The target was L-2-amino-thiazoline-4-carboxylic acid hydrolase from Eubacteriales.

Target sequence: MPKNDNVKSIRLYESVRNNIGEEAADSMAEIVYLSKSADFKRKFKWANEVCSYLENNYNDDQIKRIRMGCSCTPPPKYIEAVKKLYQESESLDEFCEKYNAAYGGNHSLWHEGNAVENTAVLFFSYPHCYCDCVQRVDGIVSKTWCLCTLGYTKKLFDAVLECDTEVELIESVKTGGNRCVMSISHKKIMRK

Starting minibinder sequence: MIELDEEDEDTFDNIRFRYGLSDPKEIPLAERIFYYLLENDIDSIDDLEEGEWDKLEEYIDEFE

Co-folded model of the target and the binder:
């Protein structure tokens, strides 16, 4: 449909279809839509309409799955480079140091131990919101919108660590935080 | 030297963010990616789907 032909809205449609069902996706698309020609003000309004719609129709687990399904894909060369840093490192400290040396202008990576087990949690962070829909407009959005970055984070670290990670949103700029911070955990992530 | 409006600057910053191109000497690579998006009528690097990455990555390799 021309009224709903923006890549971002197509991703949302597909994510609802995959996680809930085709009838749910069709119903949403009649109410919440975005055209390819939308400017930044329309994109911001759409982002808030999406959050309201999802929050009114789905529970937190469903919302997280839907929004993660909307994520963009990390560039293959970026994944390859970060994976190489991980494979060359003898510890998480070394991995985080190398990552920050290479990419610290845009991103931060660190880890914290799990006191109960000999595992660690990685934290991935950046100081600004880079989302095309909300970047240019001053204002707060619902946490629901920011859950999309968990999809990006998971795609990156699943590939880098070669395992099925769990990701959580700790804070984000658009929800009133100082930075965007995501946690990445898996039993294979060892404190060492 | 490219003169960018605000939307072009946001697109350029997004490219640098996604590829981790923070070093000033990496500006030409970010510009090459930006030209690819313009030539192909792509609003943002975030709009690329998994099947489209091979074309962009080939375009980048021809630059080098």
């Amino acid at each position: 449909m021309p009224k709903n032909d923006n890549v971002k809205s197509i991703r949302l449609y597909e994510s609802v279809r995959n996680n809930i069902g085709e009838e749910a996706a069709d119903s949403m698309a009649e109410i919440v839509y975005l055209s390819k020609s939308a400017d930044f003000k329309r994109k911001f309004k759409w982002a808030n309409e999406v959050c309201s719609y999802l929050e009114n129709n789905y529970n937190d687990d469903q919302i997280k799955r839907i929004r993660m399904g909307c994520s963009c894909t990390p560039p293959p060369k970026y994944i390859e480079a970060v994976k190489k840093l991980y494979q060359e490192s003898e510890s998480l400290d070394e991995f985080c140091e190398k990552y920050n040396a290479a990419y610290g202008g845009n991103h931060s990576l660190w880890h914290e131990g799990n006191a109960v087990e000999n595992t660690a949690v990685l934290f991935f962070s950046y100081p600004h919101c880079y989302c095309d829909c909300v970047q240019r407009v001053d204002g707060i959005v619902s946490k629901t919108w920011c859950l999309c970055t968990l999809g990006y984070t998971k795609k990156l670290f699943d590939a880098v660590l070669e395992c099925d990670t769990e990701v959580e949103l700790i804070e984000s700029v658009k929800t009133g935080g100082n930075r965007c911070v995501m946690s990445i955990s898996h039993k294979k992530i060892m404190r060492k | 030297m490219i003169e960018l409006d605000e939307e072009d600057e946001d697109t350029f910053d997004n490219i640098r963010f996604r590829y981790g191109l923070s070093d000033p000497k990496e500006i030409p690579l970010a510009e090459r990616i930006f030209y690819y998006l313009l030539e192909n009528d792509i609003d943002s690097i975030d709009d690329l789907e998994e099947g489209e990455w091979d074309k962009l990555e080939e375009y980048i390799d021809e630059f080098e």

All structures and binding effects described here were computed, not measured.

## Variant 1: D41E/D46W

D41E/D46W was predicted to impair binding. In a binder loop, W46 preserved the aspartate's backbone hydrogen bond to target R11 and its packing against C72, adding a hydrogen bond to the Y130 backbone. E41 gave up a marginal contact with target K36. Binder N14 and S44 gained hydrogen bonds, but E7 lost its salt bridge to target R136, which may have outweighed them. The starting design remained the reference.

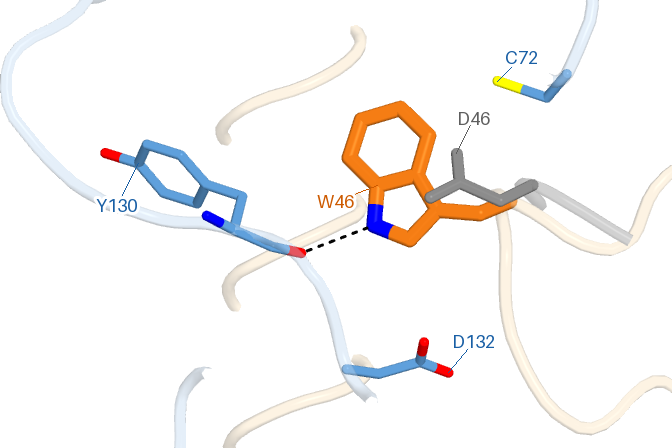
D46W near target C72, Y130 and D132, with the old side chain gray, the new one orange and target residues blue. Only one of the repeated predictions is pictured each time, with dashes for its possible hydrogen bonds; some don't hold up in repeat predictions, and the text doesn't count them.

## Variant 2: G20V/D47I/E57V

With G20V/D47I/E57V, predicted affinity decreased sharply, and the binder could not be placed reliably. Binder D47 had paired with target K8 and rested against V7, while E57, in helix 3, had packed against target P76 and K77 and hydrogen-bonded to the K77 backbone. Aliphatic side chains cannot supply those polar interactions. Valine may also have strained the loop at G20, which had grazed target Y103 and N106.

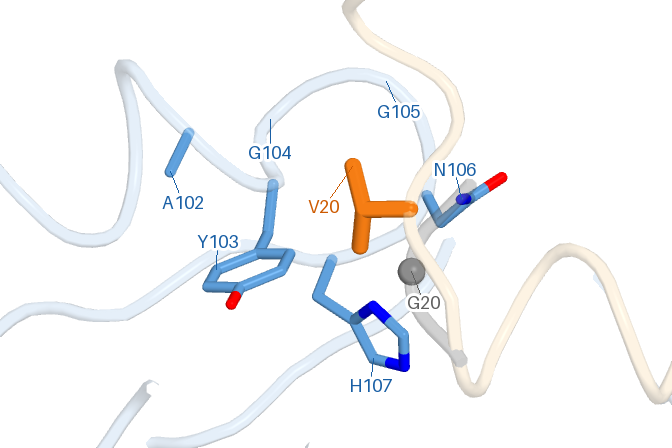
G20V, with the variant laid onto the earlier pose, beside target residues A102 through H107.

## Variant 3: Y19W/D46N

Y19W/D46N gave a predicted loss. In helix 1, Y19 had lain against target P75, a favorable pairing of aromatic and proline rings, whereas the larger W19 only brushed P75 and K77. N46 kept the backbone bond to target R11 and traded C72 packing for hydrogen bonds to D132 and the Y130 backbone. Binder E57 also lost its P76 packing and K77 hydrogen bond, so the new polar contacts apparently did not make up for a looser fit around the prolines.

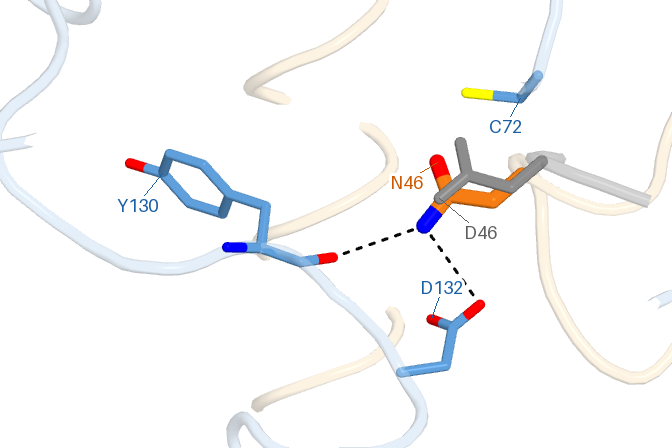
D46N with target C72, Y130 and D132.

## Variant 4: E6Y/E7R/G20I

The combination E6Y/E7R/G20I was predicted to diminish binding. Both glutamates, in helix 1, had formed salt bridges with target R136. Neither replacement held a steady contact, and arginine would be expected to repel that residue. I20 made no lasting contact either. Binder D43 gained a salt bridge to target K8, but R18, Y19 and E57 lost packing against target Y152, P75 and P76, respectively, suggesting a wider shift of the binder.

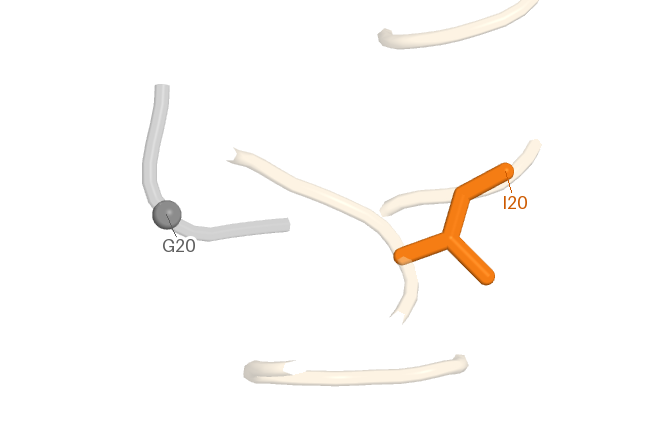
G20I, with the old binder laid onto the new pose and no target residue close enough to draw.

## Variant 5: E6K/N14S/F17M

Predicted affinity decreased with E6K/N14S/F17M. The charge reversal at binder position 6 removed a salt bridge to target R136, and E7 lost its own too. Further along helix 1, F17 had nestled against target H107, Y126 and Y130. M17 made a backbone hydrogen bond to H107 but no longer packed against Y126, perhaps because it lacked a flat ring. S14 gained a hydrogen bond to the target Y130 backbone, while binder E57 lost its bond to K77.

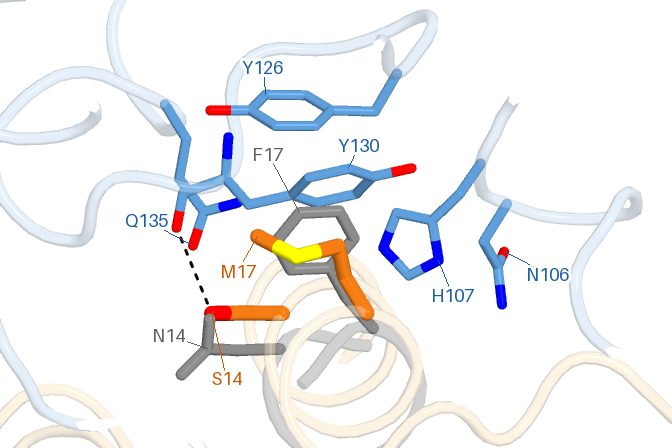
F17M and N14S with target N106, H107, Y126, Y130 and Q135.

## Variant 6: E7V/F17W/D47S

E7V/F17W/D47S produced a large predicted loss and no trustworthy model of the complex. Valine and serine removed the charges that had paired with target R136 and K8. Tryptophan kept binder position 17 aromatic but may have been too bulky for the space beside target H107, Y126 and Y130. Any of the three could have contributed.

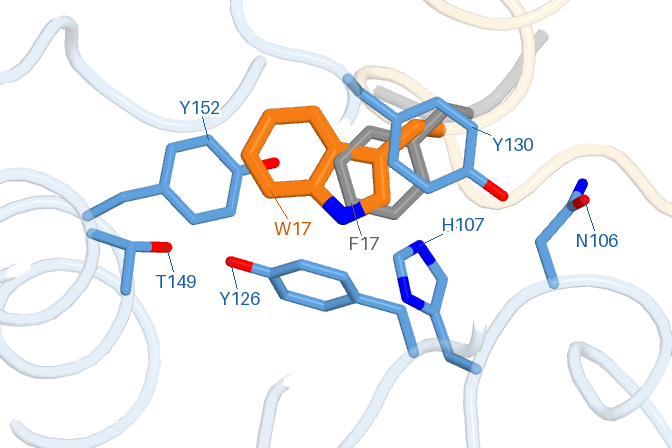
F17W among target N106, H107, Y126, Y130, T149 and Y152.

## Variant 7: R18I/L48E

R18I/L48E was predicted to be very harmful, leaving the binding geometry uncertain. Binder R18 had stretched from helix 1 to pack against target P75 and Y152, a reach that the shorter, branched isoleucine may lack. L48 had bonded to target R11 through its backbone, which glutamate could also do in principle. If that substitution mattered, it may have disturbed the shape of the binder loop.

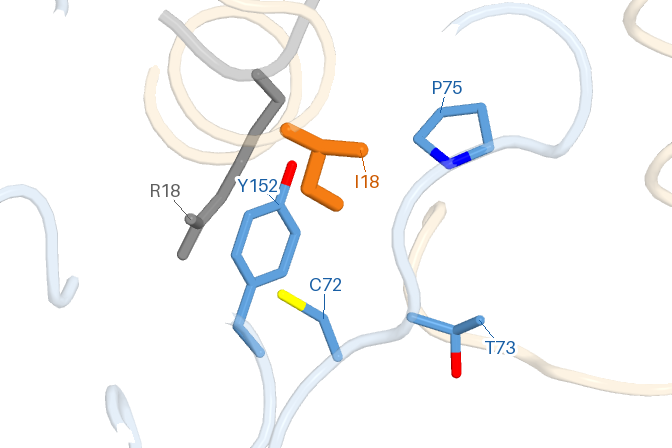
R18I near target C72, T73, P75 and Y152.

## Variant 8: F17R/L48N

F17R/L48N was predicted to impair binding severely, and no dependable pose emerged. Arginine put a flexible, charged side chain where the binder's phenyl ring had met target H107, Y126 and Y130. Asparagine, like glutamate before it, made position 48 polar. Leucine might help support the loop that bonds to target R11, although neither replacement was tested alone.

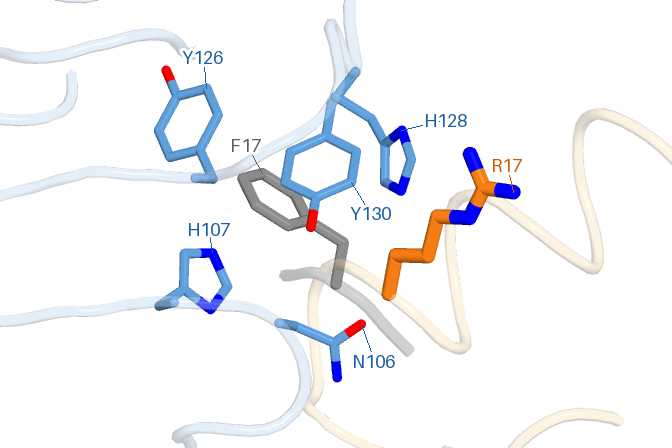
F17R with target N106, H107, Y126, H128 and Y130.

## Variant 9: R16K/S22N

R16K/S22N was predicted to improve binding. In the loop after helix 1, S22 had simply rested against target G105. N22 kept that contact and added hydrogen bonds to target N106 and the A102 backbone, plausibly because its amide reaches further than a hydroxyl. K16, like the arginine, only skimmed target N106. The contacts pointed toward N22, though the substitutions were not separated. Both were carried forward in the new reference.

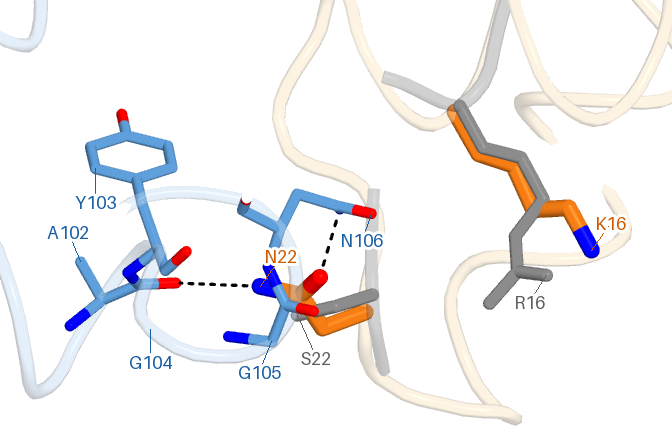
S22N and R16K beside target A102, Y103, G104, G105 and N106.

## Variant 10: F17H/K25E/W53L

With F17H/K25E/W53L, predicted affinity increased. H17 retained the packing against target H107, Y126 and Y130 and the backbone bond to H107 that F17 made in the reference, and its side chain added a hydrogen bond to H107. A compact ring with polar atoms seemed to suit this site.

In helix 3, L53 still packed against target T73 and P76 but gave up the tryptophan's P75 contact. Position 25, in helix 2, had no steady target contact either way, and binder N22 lost its bond to A102. No substitution could be credited alone, and all three entered the reference.

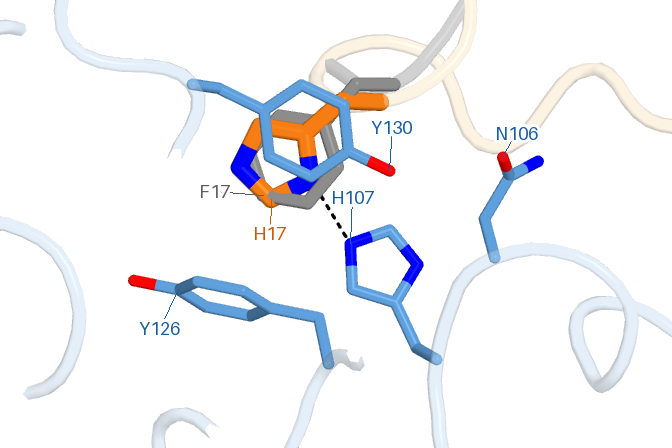
F17H with target N106, H107, Y126 and Y130.

## Variant 11: L21H/D47F

A large predicted loss followed L21H/D47F, with no convincing placement of the binder. Phenylalanine might still have packed against target V7, but it could not replace the salt bridge from D47 to target K8. The binder's loop residue L21 had made only glancing contact with target N106, so its contacts said little about the effect of histidine.

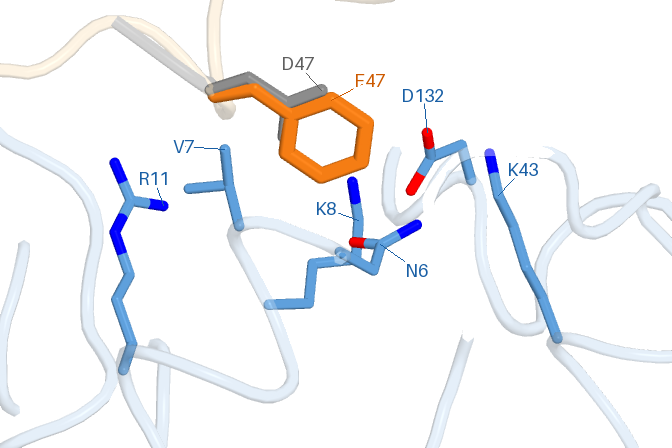
D47F, with the variant laid onto the earlier pose, near target N6, V7, K8, R11, K43 and D132.

## Variant 12: E7H/E57I

E7H/E57I was predicted to diminish binding greatly, and the pose was unreliable. In this reference, binder E7 packed against target R136 without a salt bridge, though its charge may still have been useful there. Isoleucine, like valine earlier, could not reproduce the side-chain hydrogen bond from binder E57 to the target K77 backbone.

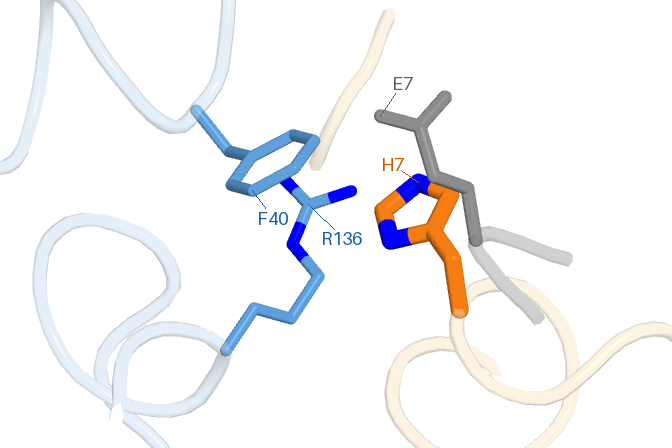
E7H beside target F40 and R136.

## Variant 13: N22S/D46F/E57W

Predicted affinity decreased steeply for N22S/D46F/E57W, which yielded no credible complex. Restoring serine at binder position 22 shortened the side chain beside target G105. Phenylalanine replaced the small, charged D46 next to target R11 and C72, and tryptophan removed the carboxylate that had bonded to the target K77 backbone. Since serine had been compatible with a defined pose at the start, the aromatic substitutions were likelier causes.

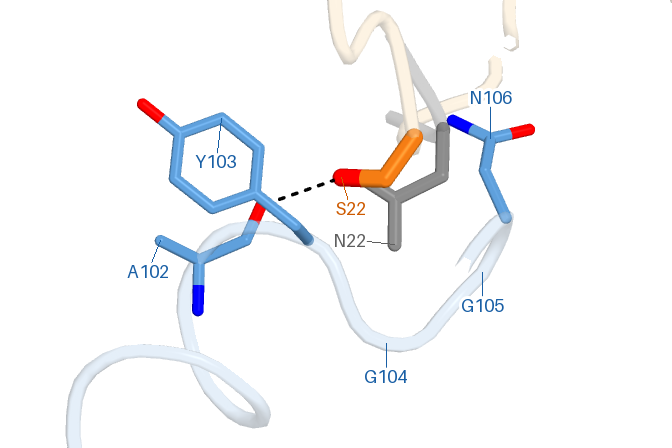
N22S with target A102, Y103, G104, G105 and N106.

## Variant 14: E7D/N14V/Y19V

The helix 1 substitutions E7D/N14V/Y19V were predicted to be highly harmful, with no well-defined pose. Aspartate kept the charge near target R136 but shortened its reach, V19 lacked the ring that had covered target P75, and V14 replaced a residue only lightly touching target Y130. Valine also favors helices poorly, so introducing it twice may have destabilized this one.

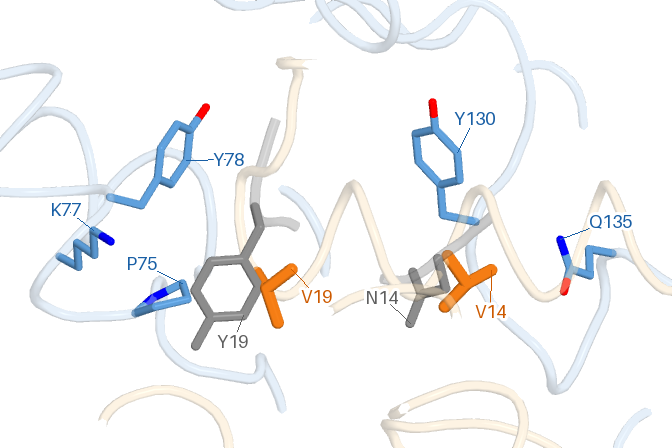
Y19V and N14V with target P75, K77, Y78, Y130 and Q135.

## Variant 15: H17Q/R18Y/S44R

H17Q/R18Y/S44R was predicted to impair binding markedly. Q17 kept only the packing against target Y130, losing Y126 and all interaction with H107. Y18 held on to target P75 and Y152 and added C72, while the loop residue R44 packed against target D132 and bonded to the Y130 backbone. Binder D10, N22 and D47 lost packing, though D46 gained a salt bridge to target K8. The gains apparently could not offset these losses, particularly at position 17.

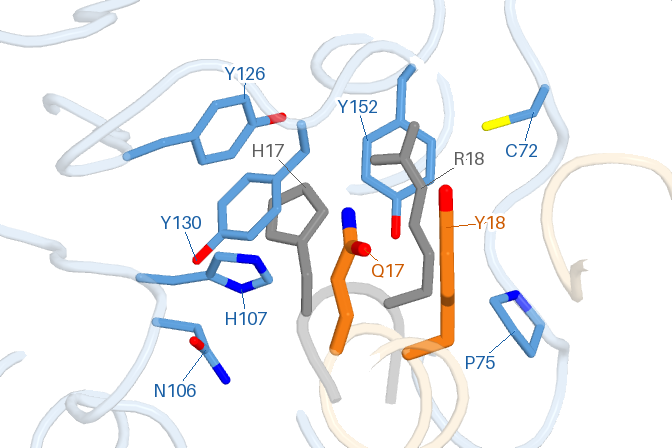
R18Y and H17Q with target C72, P75, N106, H107, Y126, Y130 and Y152.

## Variant 16: F12L/D54E

F12L/D54E was predicted to be harmless, leaving binding about the same. Neither residue at binder position 12 contacted the target steadily, and E54 in helix 3 only grazed target P76, as the aspartate had. These conservative substitutions were not kept.

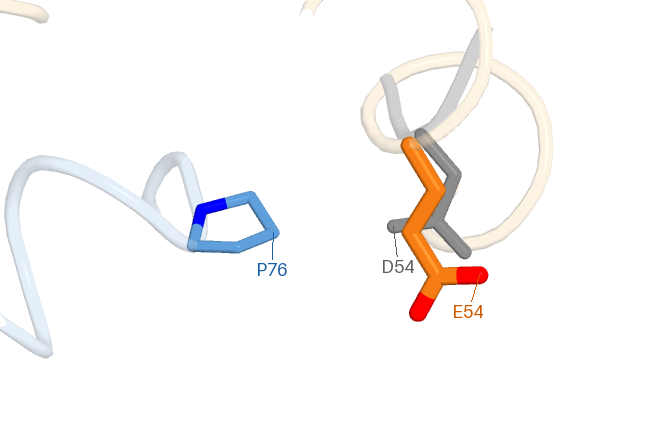
D54E beside target P76.

## The final design and what the target favors

Variant 10 was the best design overall. It carried R16K/F17H/S22N/K25E/W53L and showed a large predicted gain over the start, with a confidently modelled interface.

Final sequence: MIELDEEDEDTFDNIKHRYGLNDPEEIPLAERIFYYLLENDIDSIDDLEEGELDKLEEYIDEFE

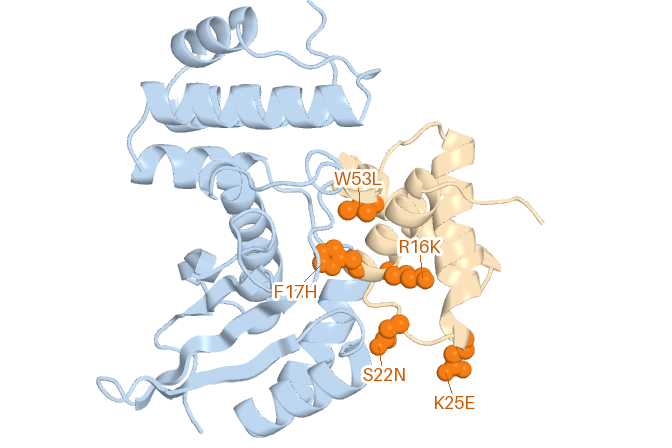
The final complex, with the target pale blue, the binder pale orange and side chains that differ from the start as orange spheres.

The predictions favor acidic binder residues facing the target's basic ones: E6, E7 and D10 around R136, D47 at K8, E49 at R11, and E57 and D61 at K77. They also favor keeping D46 and L48, whose backbones bond to target R11.

Between these charged patches, they favor a compact ring at binder position 17 against target H107, Y126 and Y130, with histidine offering an extra hydrogen bond. Binder R18 and Y19 cover target P75, leucine suffices at position 53 against target T73 and P76, and asparagine suits position 22 beside target G105.

Because substitutions always came in groups, individual assignments remain inferences. On that basis, the predictions argue against removing the binder's charges at 6, 7, 47 or 57, replacing its ring at 17 with tryptophan or a flexible chain, putting a branched side chain at 20, or making 48 polar. New contacts near target Y130 and D132 were not enough for a predicted gain when established ones were lost.